The target is a cysteine-rich secretory protein family protein from Flavobacterium.

Target sequence: MKSVAIIVLFLLGFQQEVEVTKLDSNLFDKINAIRIENKCAVLIRDKNLDQAAENQAKYIANKEVLDHVQKENSRTKELVDRVKVFGSNKYVLVAENLLFTSVPKNPIDYAVLTEKMKSLWENSPSHLKNIKNSEYNYTGFGFALNKSKTKIYVVQVFGKK

Starting minibinder: MTPEQRREARRIKRELRRMIADPRALRRPENQRRFAALLDRLQEIVDRSGGSEEDADLLSFTLASDEFLVVFDRGDNIFALEPAPLQRLN

In silico complex, binder last:
Amino acid sequence: MKSVAIIVLFLLGFQQEVEVTKLDSNLFDKINAIRIENKCAVLIRDKNLDQAAENQAKYIANKEVLDHVQKENSRTKELVDRVKVFGSNKYVLVAENLLFTSVPKNPIDYAVLTEKMKSLWENSPSHLKNIKNSEYNYTGFGFALNKSKTKIYVVQVFGKK
Amino acid sequence: MTPEQRREARRIKRELRRMIADPRALRRPENQRRFAALLDRLQEIVDRSGGSEEDADLLSFTLASDEFLVVFDRGDNIFALEPAPLQRLN
Repeated sequence: MKSVAIIVLFLLGFQQEVEVTKLDSNLFDKINAIRIENKCAVLIRDKNLDQAAENQAKYIANKEVLDHVQKENSRTKELVDRVKVFGSNKYVLVAENLLFTSVPKNPIDYAVLTEKMKSLWENSPSHLKNIKNSEYNYTGFGFALNKSKTKIYVVQVFGKK
Repeated sequence: MTPEQRREARRIKRELRRMIADPRALRRPENQRRFAALLDRLQEIVDRSGGSEEDADLLSFTLASDEFLVVFDRGDNIFALEPAPLQRLN
């Protein structure tokens, strides 16, 4: 039936894509709000750290596993490897926070979603320790959906030059 | 929730608690996939039944261990891994 096929395609076409730019800007601002509250200098965005974070986010989203290590990939195996591959040799200290969350039902409220991401890390002492560590001046973020587009994987990389 | 839904949701929560309490095992990909599938199943139960105050402990909870933290909040679930140690370059 032509009408049924058209209706199905229309419904699939109305499924909202996750807007990574909104996730990024909202989460970055919320993480820096934590820094300000803790009397730390705000983190400066670095494209090289973004690339390292995105590489890890794509890997863990594809594998559907939270892991700091890419066991199959020797060049990008550990965080330091990813920073070397995508960054310069100017970073002396790095750290990484990971999470995943379910993709919310449409419409997506990005302020609410990123508040939940921020709160999870803020309420975890080890993740918060990375966020408020005054040695870091630079950060990057990576976001990736799993294959079924049901989960968002998020990586934040911190760096000191 | 129906009584059957509540029994299943409580069984799922007990299993999630057991799994997160063994972080070495949970680091294995097959176990993380099973953990995520249980979260998805709990999400389905919550979505189909709606929420009531008598089921509050199944609709919203936090589970934590040395390496993992999960927050489940009315079908929203967030799962995080302990940060790797600080890494020096050079």

All structures and binding effects here are computed predictions, not experimental measurements.

The first design carries L89→Y. Binder L89 lies in the C-terminal loop, nestled among target V80, V83, K84, Y91, V92 and V94, with a backbone hydrogen bond to V92. Predicted binding is essentially unchanged, so the start remains the running best. Tyrosine keeps most of that packing, loses target K84 and hydrogen-bonds to the backbone of target V80. The site seems to accept a ring without rewarding it.

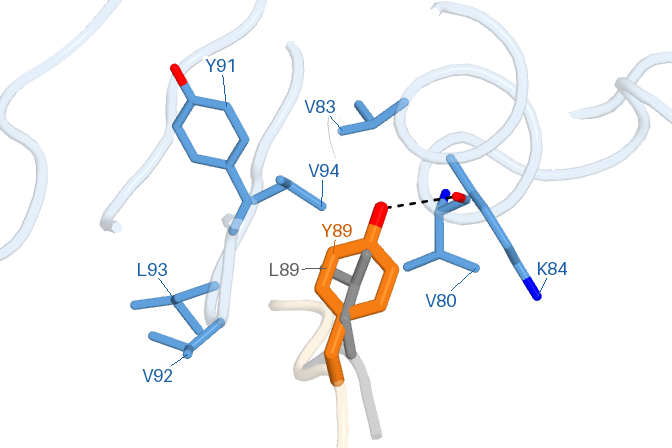
L89→Y near target V80, V83 and Y91, with the old side chain gray, the new one orange and target residues blue. Each close-up shows one of several predicted models, with close polar atoms joined by dashes; some don't hold up in repeat predictions, and the text doesn't count them.

Next comes A80→F in the binder's third strand, where alanine rests against target L99 and L120. The mutation is predicted to impair binding. Phenylalanine instead meets target L66 and F100, the usual partners of binder F79, and binder I78 loses target L99. Probably the ring cannot fit in alanine's space, and the strand shifts.

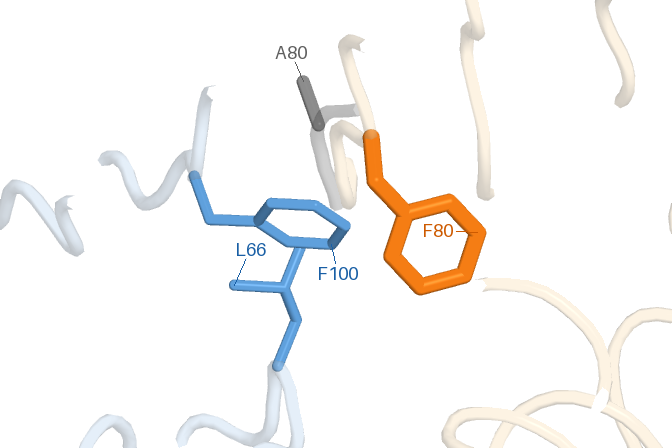
A80→F with target L66 and F100, the old binder overlaid on the new pose.

Q32→Y and L86→N arrive together. Binder Q32, in the third helix, touches target V65 and L66 and hydrogen-bonds to the L66 backbone, while binder L86 in the loop leans on target L93. This design is far inferior by the score. It yields no reliable bound structure, so contacts cannot tell us which mutation is responsible.

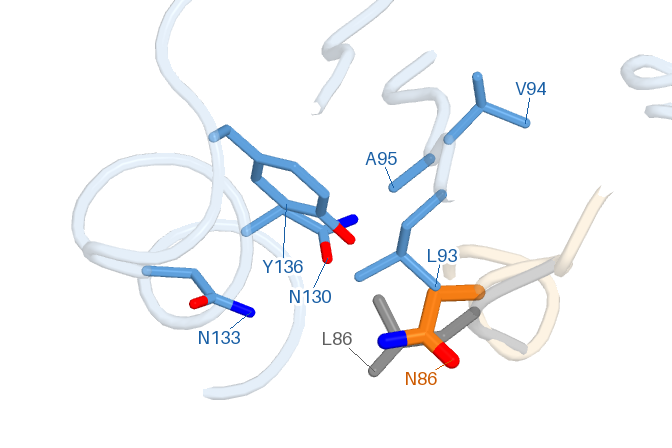
L86→N with target L93, N133 and Y136.

Another pair is R27→K and A36→K. Binder R27, in the second helix, forms a salt bridge with target D67, and binder A36, in the third, only grazes target F100 and K151. Together they are predicted to destabilize the complex. The new K36 reaches target F100 and the E64 backbone, but the D67 bridge disappears, as do contacts with target K63, V65 and K116. Those losses may outweigh the gains.

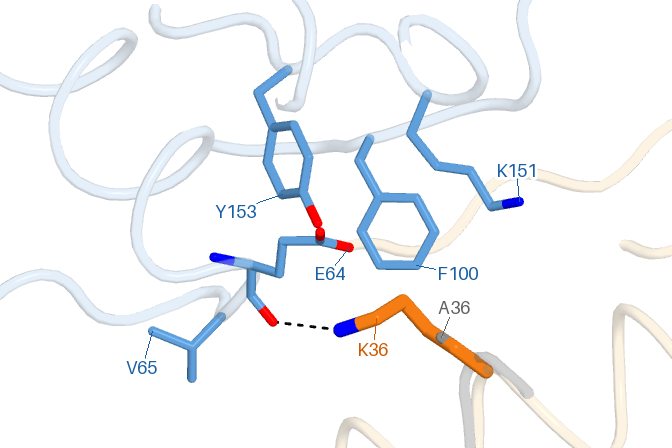
A36→K with target E64, F100 and K151.

The following design combines F79→P with L86→Q. Binder F79, in the third strand, lies against target L66 and F100 and pairs its backbone with F100, while binder L86 touches target L93. Binding is predicted to be severely impaired, and the binder cannot be placed with confidence. Proline lacks both the aromatic ring and the backbone NH used in strand pairing, a plausible cause, though the loop mutation may contribute.

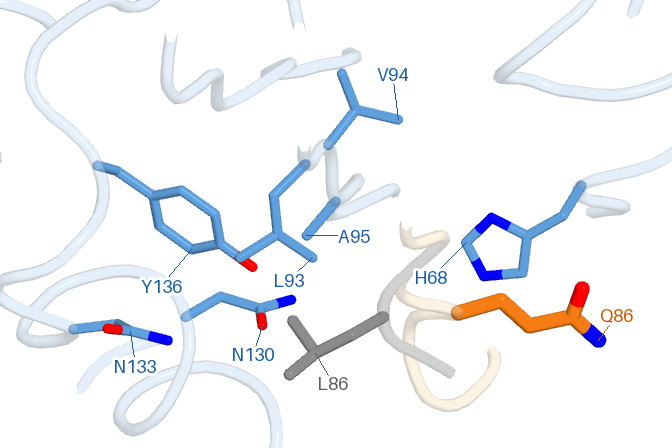
L86→Q with target L93, A95 and Y136, the variant overlaid on the earlier design's pose.

Now take Q32→R with L81→F. Binder Q32 sits on target V65 and L66, and binder L81, ending the third strand, contacts target L66, D67 and H68. The prediction is a strongly destabilized complex. Phenylalanine retains leucine's partners, while arginine trades glutamine's packing for a salt bridge with target D67. Binder P29, R33 and A80 lose contacts, although others appear elsewhere. The larger side chains may unseat the helix, but neither is tested alone.

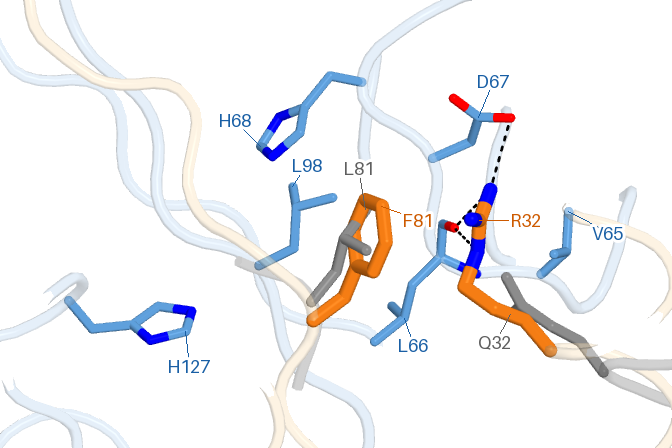
L81→F and Q32→R with target V65, L66, D67 and H68.

F79→Y adds a hydroxyl to the binder ring lying against target L66 and F100. By the score, the result is inferior. Tyrosine keeps the same partners and backbone bond, but neighbouring binder A80 loses target L99. Perhaps making room for the hydroxyl nudges the strand.

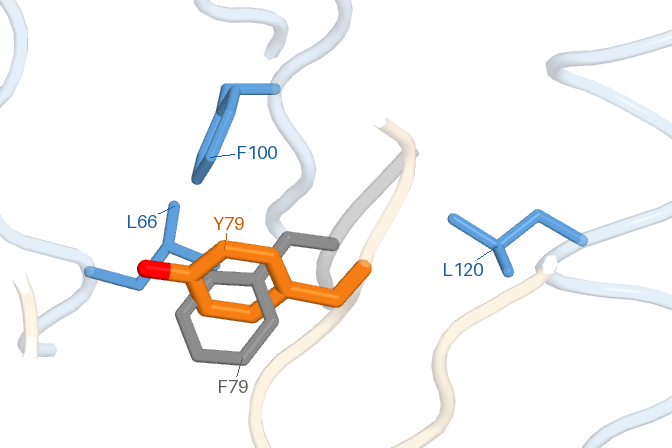
F79→Y with target L66, F100 and L120.

Back in the binder's loop, R88→N replaces an arginine that rests on target L93. The design scores about level with the running best and is not kept. Asparagine only brushes target V80, V92 and L93, suggesting that arginine's packing contributes little.

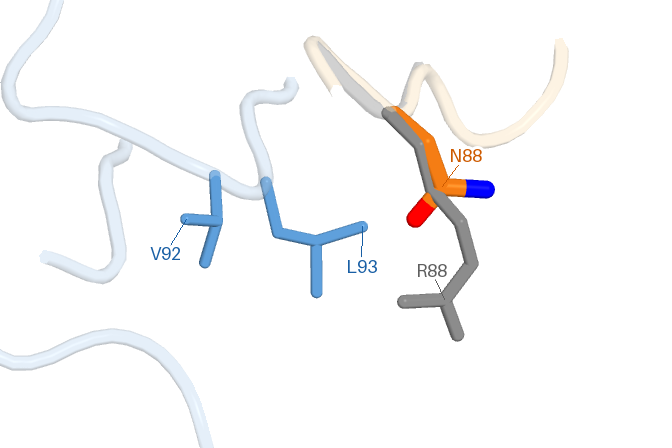
R88→N with target V92 and L93.

L89→I changes the binder leucine in the largely hydrophobic patch around target V80, V83, Y91 and V94. This is predicted to improve binding, and the design becomes the running best. Isoleucine keeps all of leucine's partners. Further back, binder A84 gains packing and a backbone bond with target E96, plus a hydrogen bond to target N130, while binder Q87 loses its bond to target V80. The β-branched side chain may seat the whole loop more favorably.

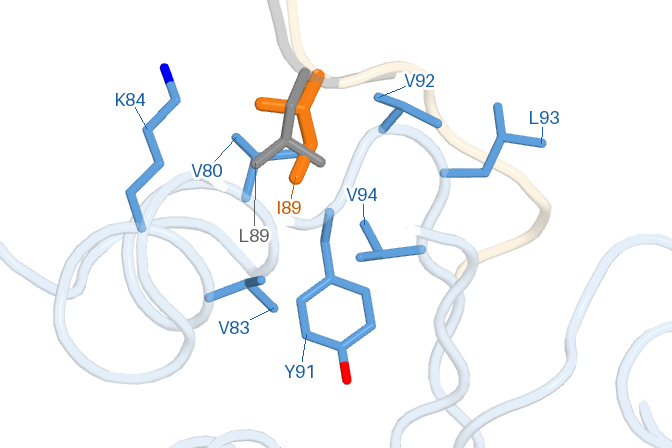
L89→I with target V80, V83, Y91 and V94.

With I89 carried forward, the next mutation is E82→W. Binder E82, at the start of the loop, hydrogen-bonds to target S126 and, through its backbone, to target H68. A large destabilization of the complex is predicted. Tryptophan lies against target H68 and its backbone bonds to target H127, but the S126 bond is gone. Despite gains elsewhere, binder I78 and F79 lose hydrophobic contacts, so the bulky ring probably displaces the strand.

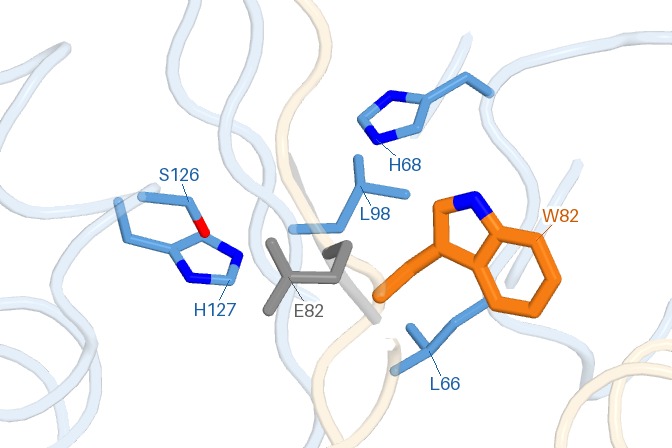
E82→W with target H68, S126 and H127.

P29→V alters a proline in the binder's third helix that touches target V65. The predicted effect is neutral, and the running best stays. Valine makes the same contact, and binder R33 gains a salt bridge with target E64. Either small nonpolar residue appears adequate here.

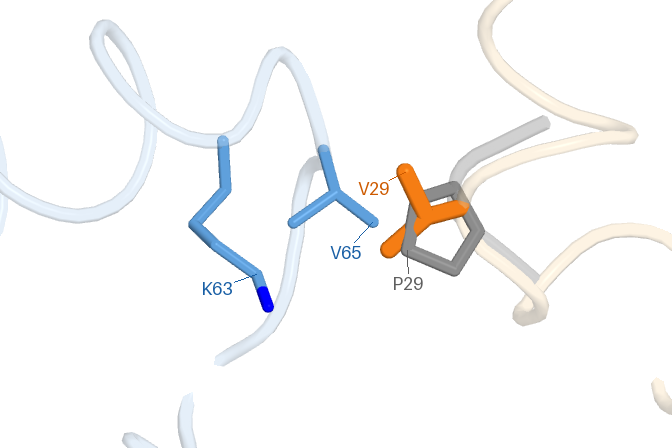
P29→V with target K63 and V65.

Q32→L is then paired with P85→L. Binder Q32 both packs and hydrogen-bonds at target L66, whereas binder P85 in the loop scarcely reaches target V94, A95 and N130. The pair is predicted to impair binding greatly. L32 keeps the packing but cannot make the side-chain hydrogen bond. L85 gains target H68, L79 and a backbone bond with E96, yet binder V71, I78 and A80 lose contacts at target L120 or L99. The loop's new grip may come at the strands' expense.

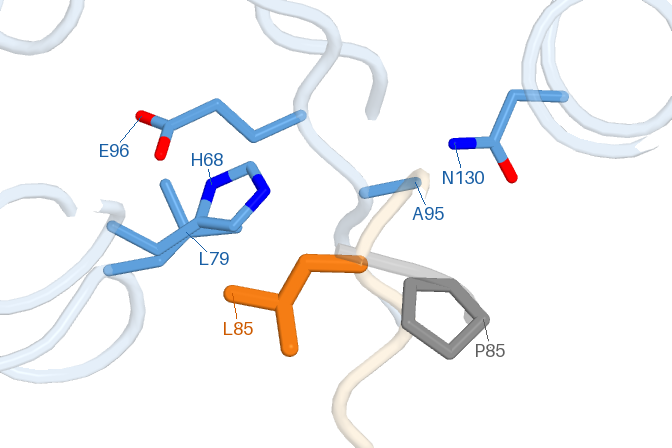
P85→L with target H68, L79 and E96.

Another design joins Q32→H, at the helix contact with target V65 and L66, to Q87→M, where the binder loop pairs its backbone with target V94. It is much inferior by the score. Histidine preserves glutamine's contacts and methionine adds target L79 and V80, so the local contacts do not explain the result. The cost may lie elsewhere: binder P29 leaves target V65, and binder A84 loses its packing on target E96 and its bond to N130.

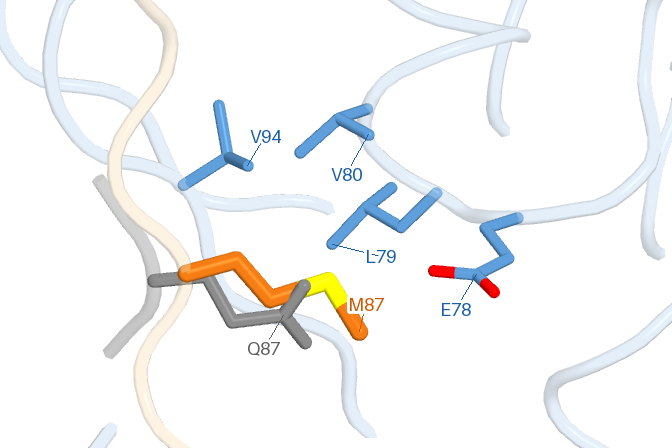
Q87→M with target L79, V80 and V94.

L69→M and L81→M come next. Binder L69, in the second strand, touches target L120. Binder L81 lies against target L66, D67, H68 and L98, with its backbone bonded to target H127. The combination is predicted to stabilize the complex and becomes the running best. Both methionines keep the same partners, so the contacts offer no clear explanation. Flexible, unbranched side chains may fit more comfortably, but neither can be credited alone.

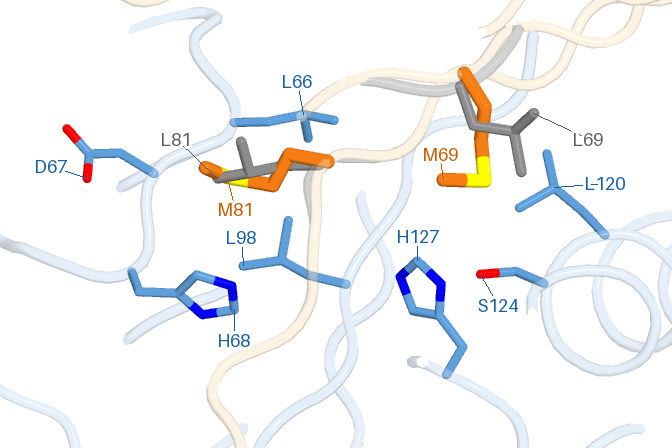
L69→M and L81→M with target L66, H68, L98 and L120.

On that background come D73→T and P85→M. Binder D73, in the second strand, forms a salt bridge with target K116, and binder P85 skims target V94, A95 and N130. The score places this design far below the running best. Threonine reduces the bridge to a hydrogen bond, and methionine finds target K129. Binder A84 and L86 lose packing on target E96 and Y136, respectively. Lost charge pairing and a loop freed from proline's constraint could both matter.

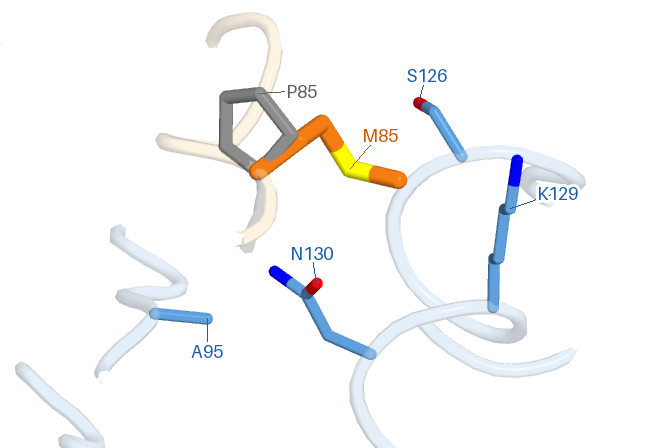
P85→M with target A95, K129 and N130.

P29→G is combined with E82→R. Binder P29 touches target V65, and binder E82 hydrogen-bonds to target S126 and H68. These mutations are predicted to impair binding. Glycine hardly reaches V65, arginine keeps only the backbone bond to H68, and binder A84 loses target E96 and N130. As with tryptophan at position 82, losing the S126 bond may hurt, though glycine could also loosen the helix.

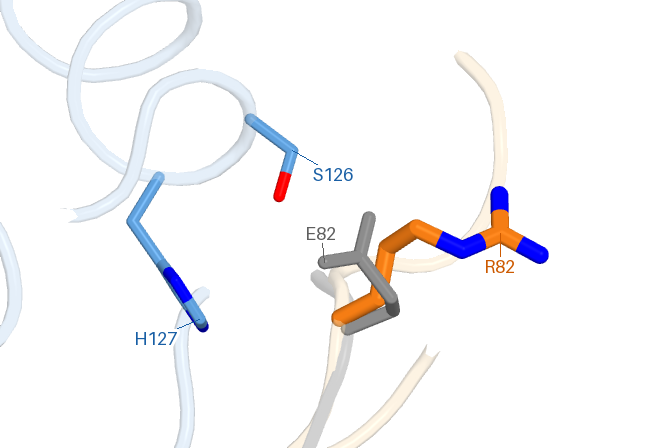
E82→R with target S126 and H127.

F79→I swaps the binder ring on target L66 and F100 for a branched aliphatic side chain. The complex is predicted to be sharply destabilized. Isoleucine retains those partners and the backbone bond, but binder M69 and V71 lose target L120, and binder D73 loses its bridge to target K116. Taken with the tyrosine result, this suggests that phenylalanine's exact shape helps position the strands.

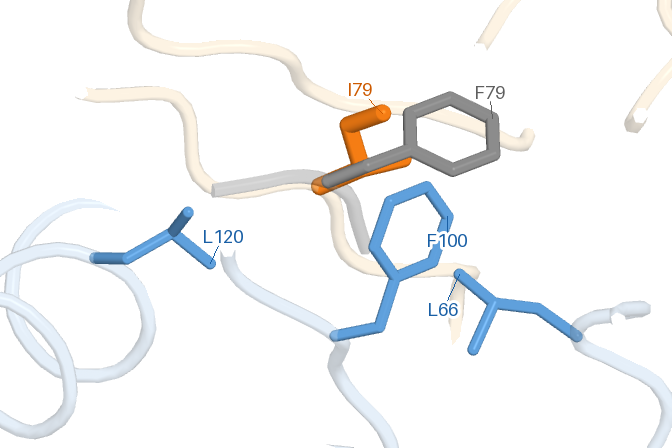
F79→I with target L66, F100 and L120.

The best design overall carries L69→M, L81→M and L89→I. It is far superior to the start by the score, and its interface is predicted with confidence.

Final sequence: MTPEQRREARRIKRELRRMIADPRALRRPENQRRFAALLDRLQEIVDRSGGSEEDADLLSFTLASDEFMVVFDRGDNIFAMEPAPLQRIN

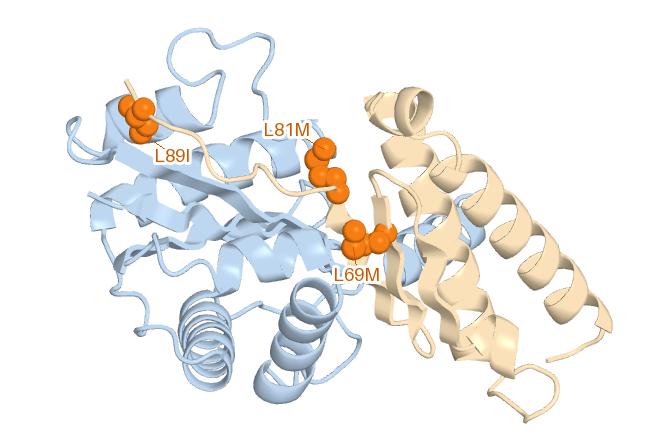
The final complex, with the target pale blue, the binder pale orange and side chains that differ from the start as orange spheres.

The predictions favor a binder that pairs its third strand with the target backbone at F100 and S102, then runs a loop along target E96, V94 and V92. On the binder's strands, they prefer phenylalanine at 79, a small residue at 80, and methionines at 69 and 81, tested only together. In its loop, they favor glutamate at 82 for target S126 and isoleucine at 89 for the hydrophobic patch. Binder position 29 tolerates valine, and 88 tolerates asparagine.

Binder R27, Q32, D73, P85, L86 and Q87 look worth keeping, though that evidence comes only from paired mutations. The predictions argue against bulky rings at binder 80 or 82, against replacing F79, and against new contacts gained at the expense of packing on target L99 and L120.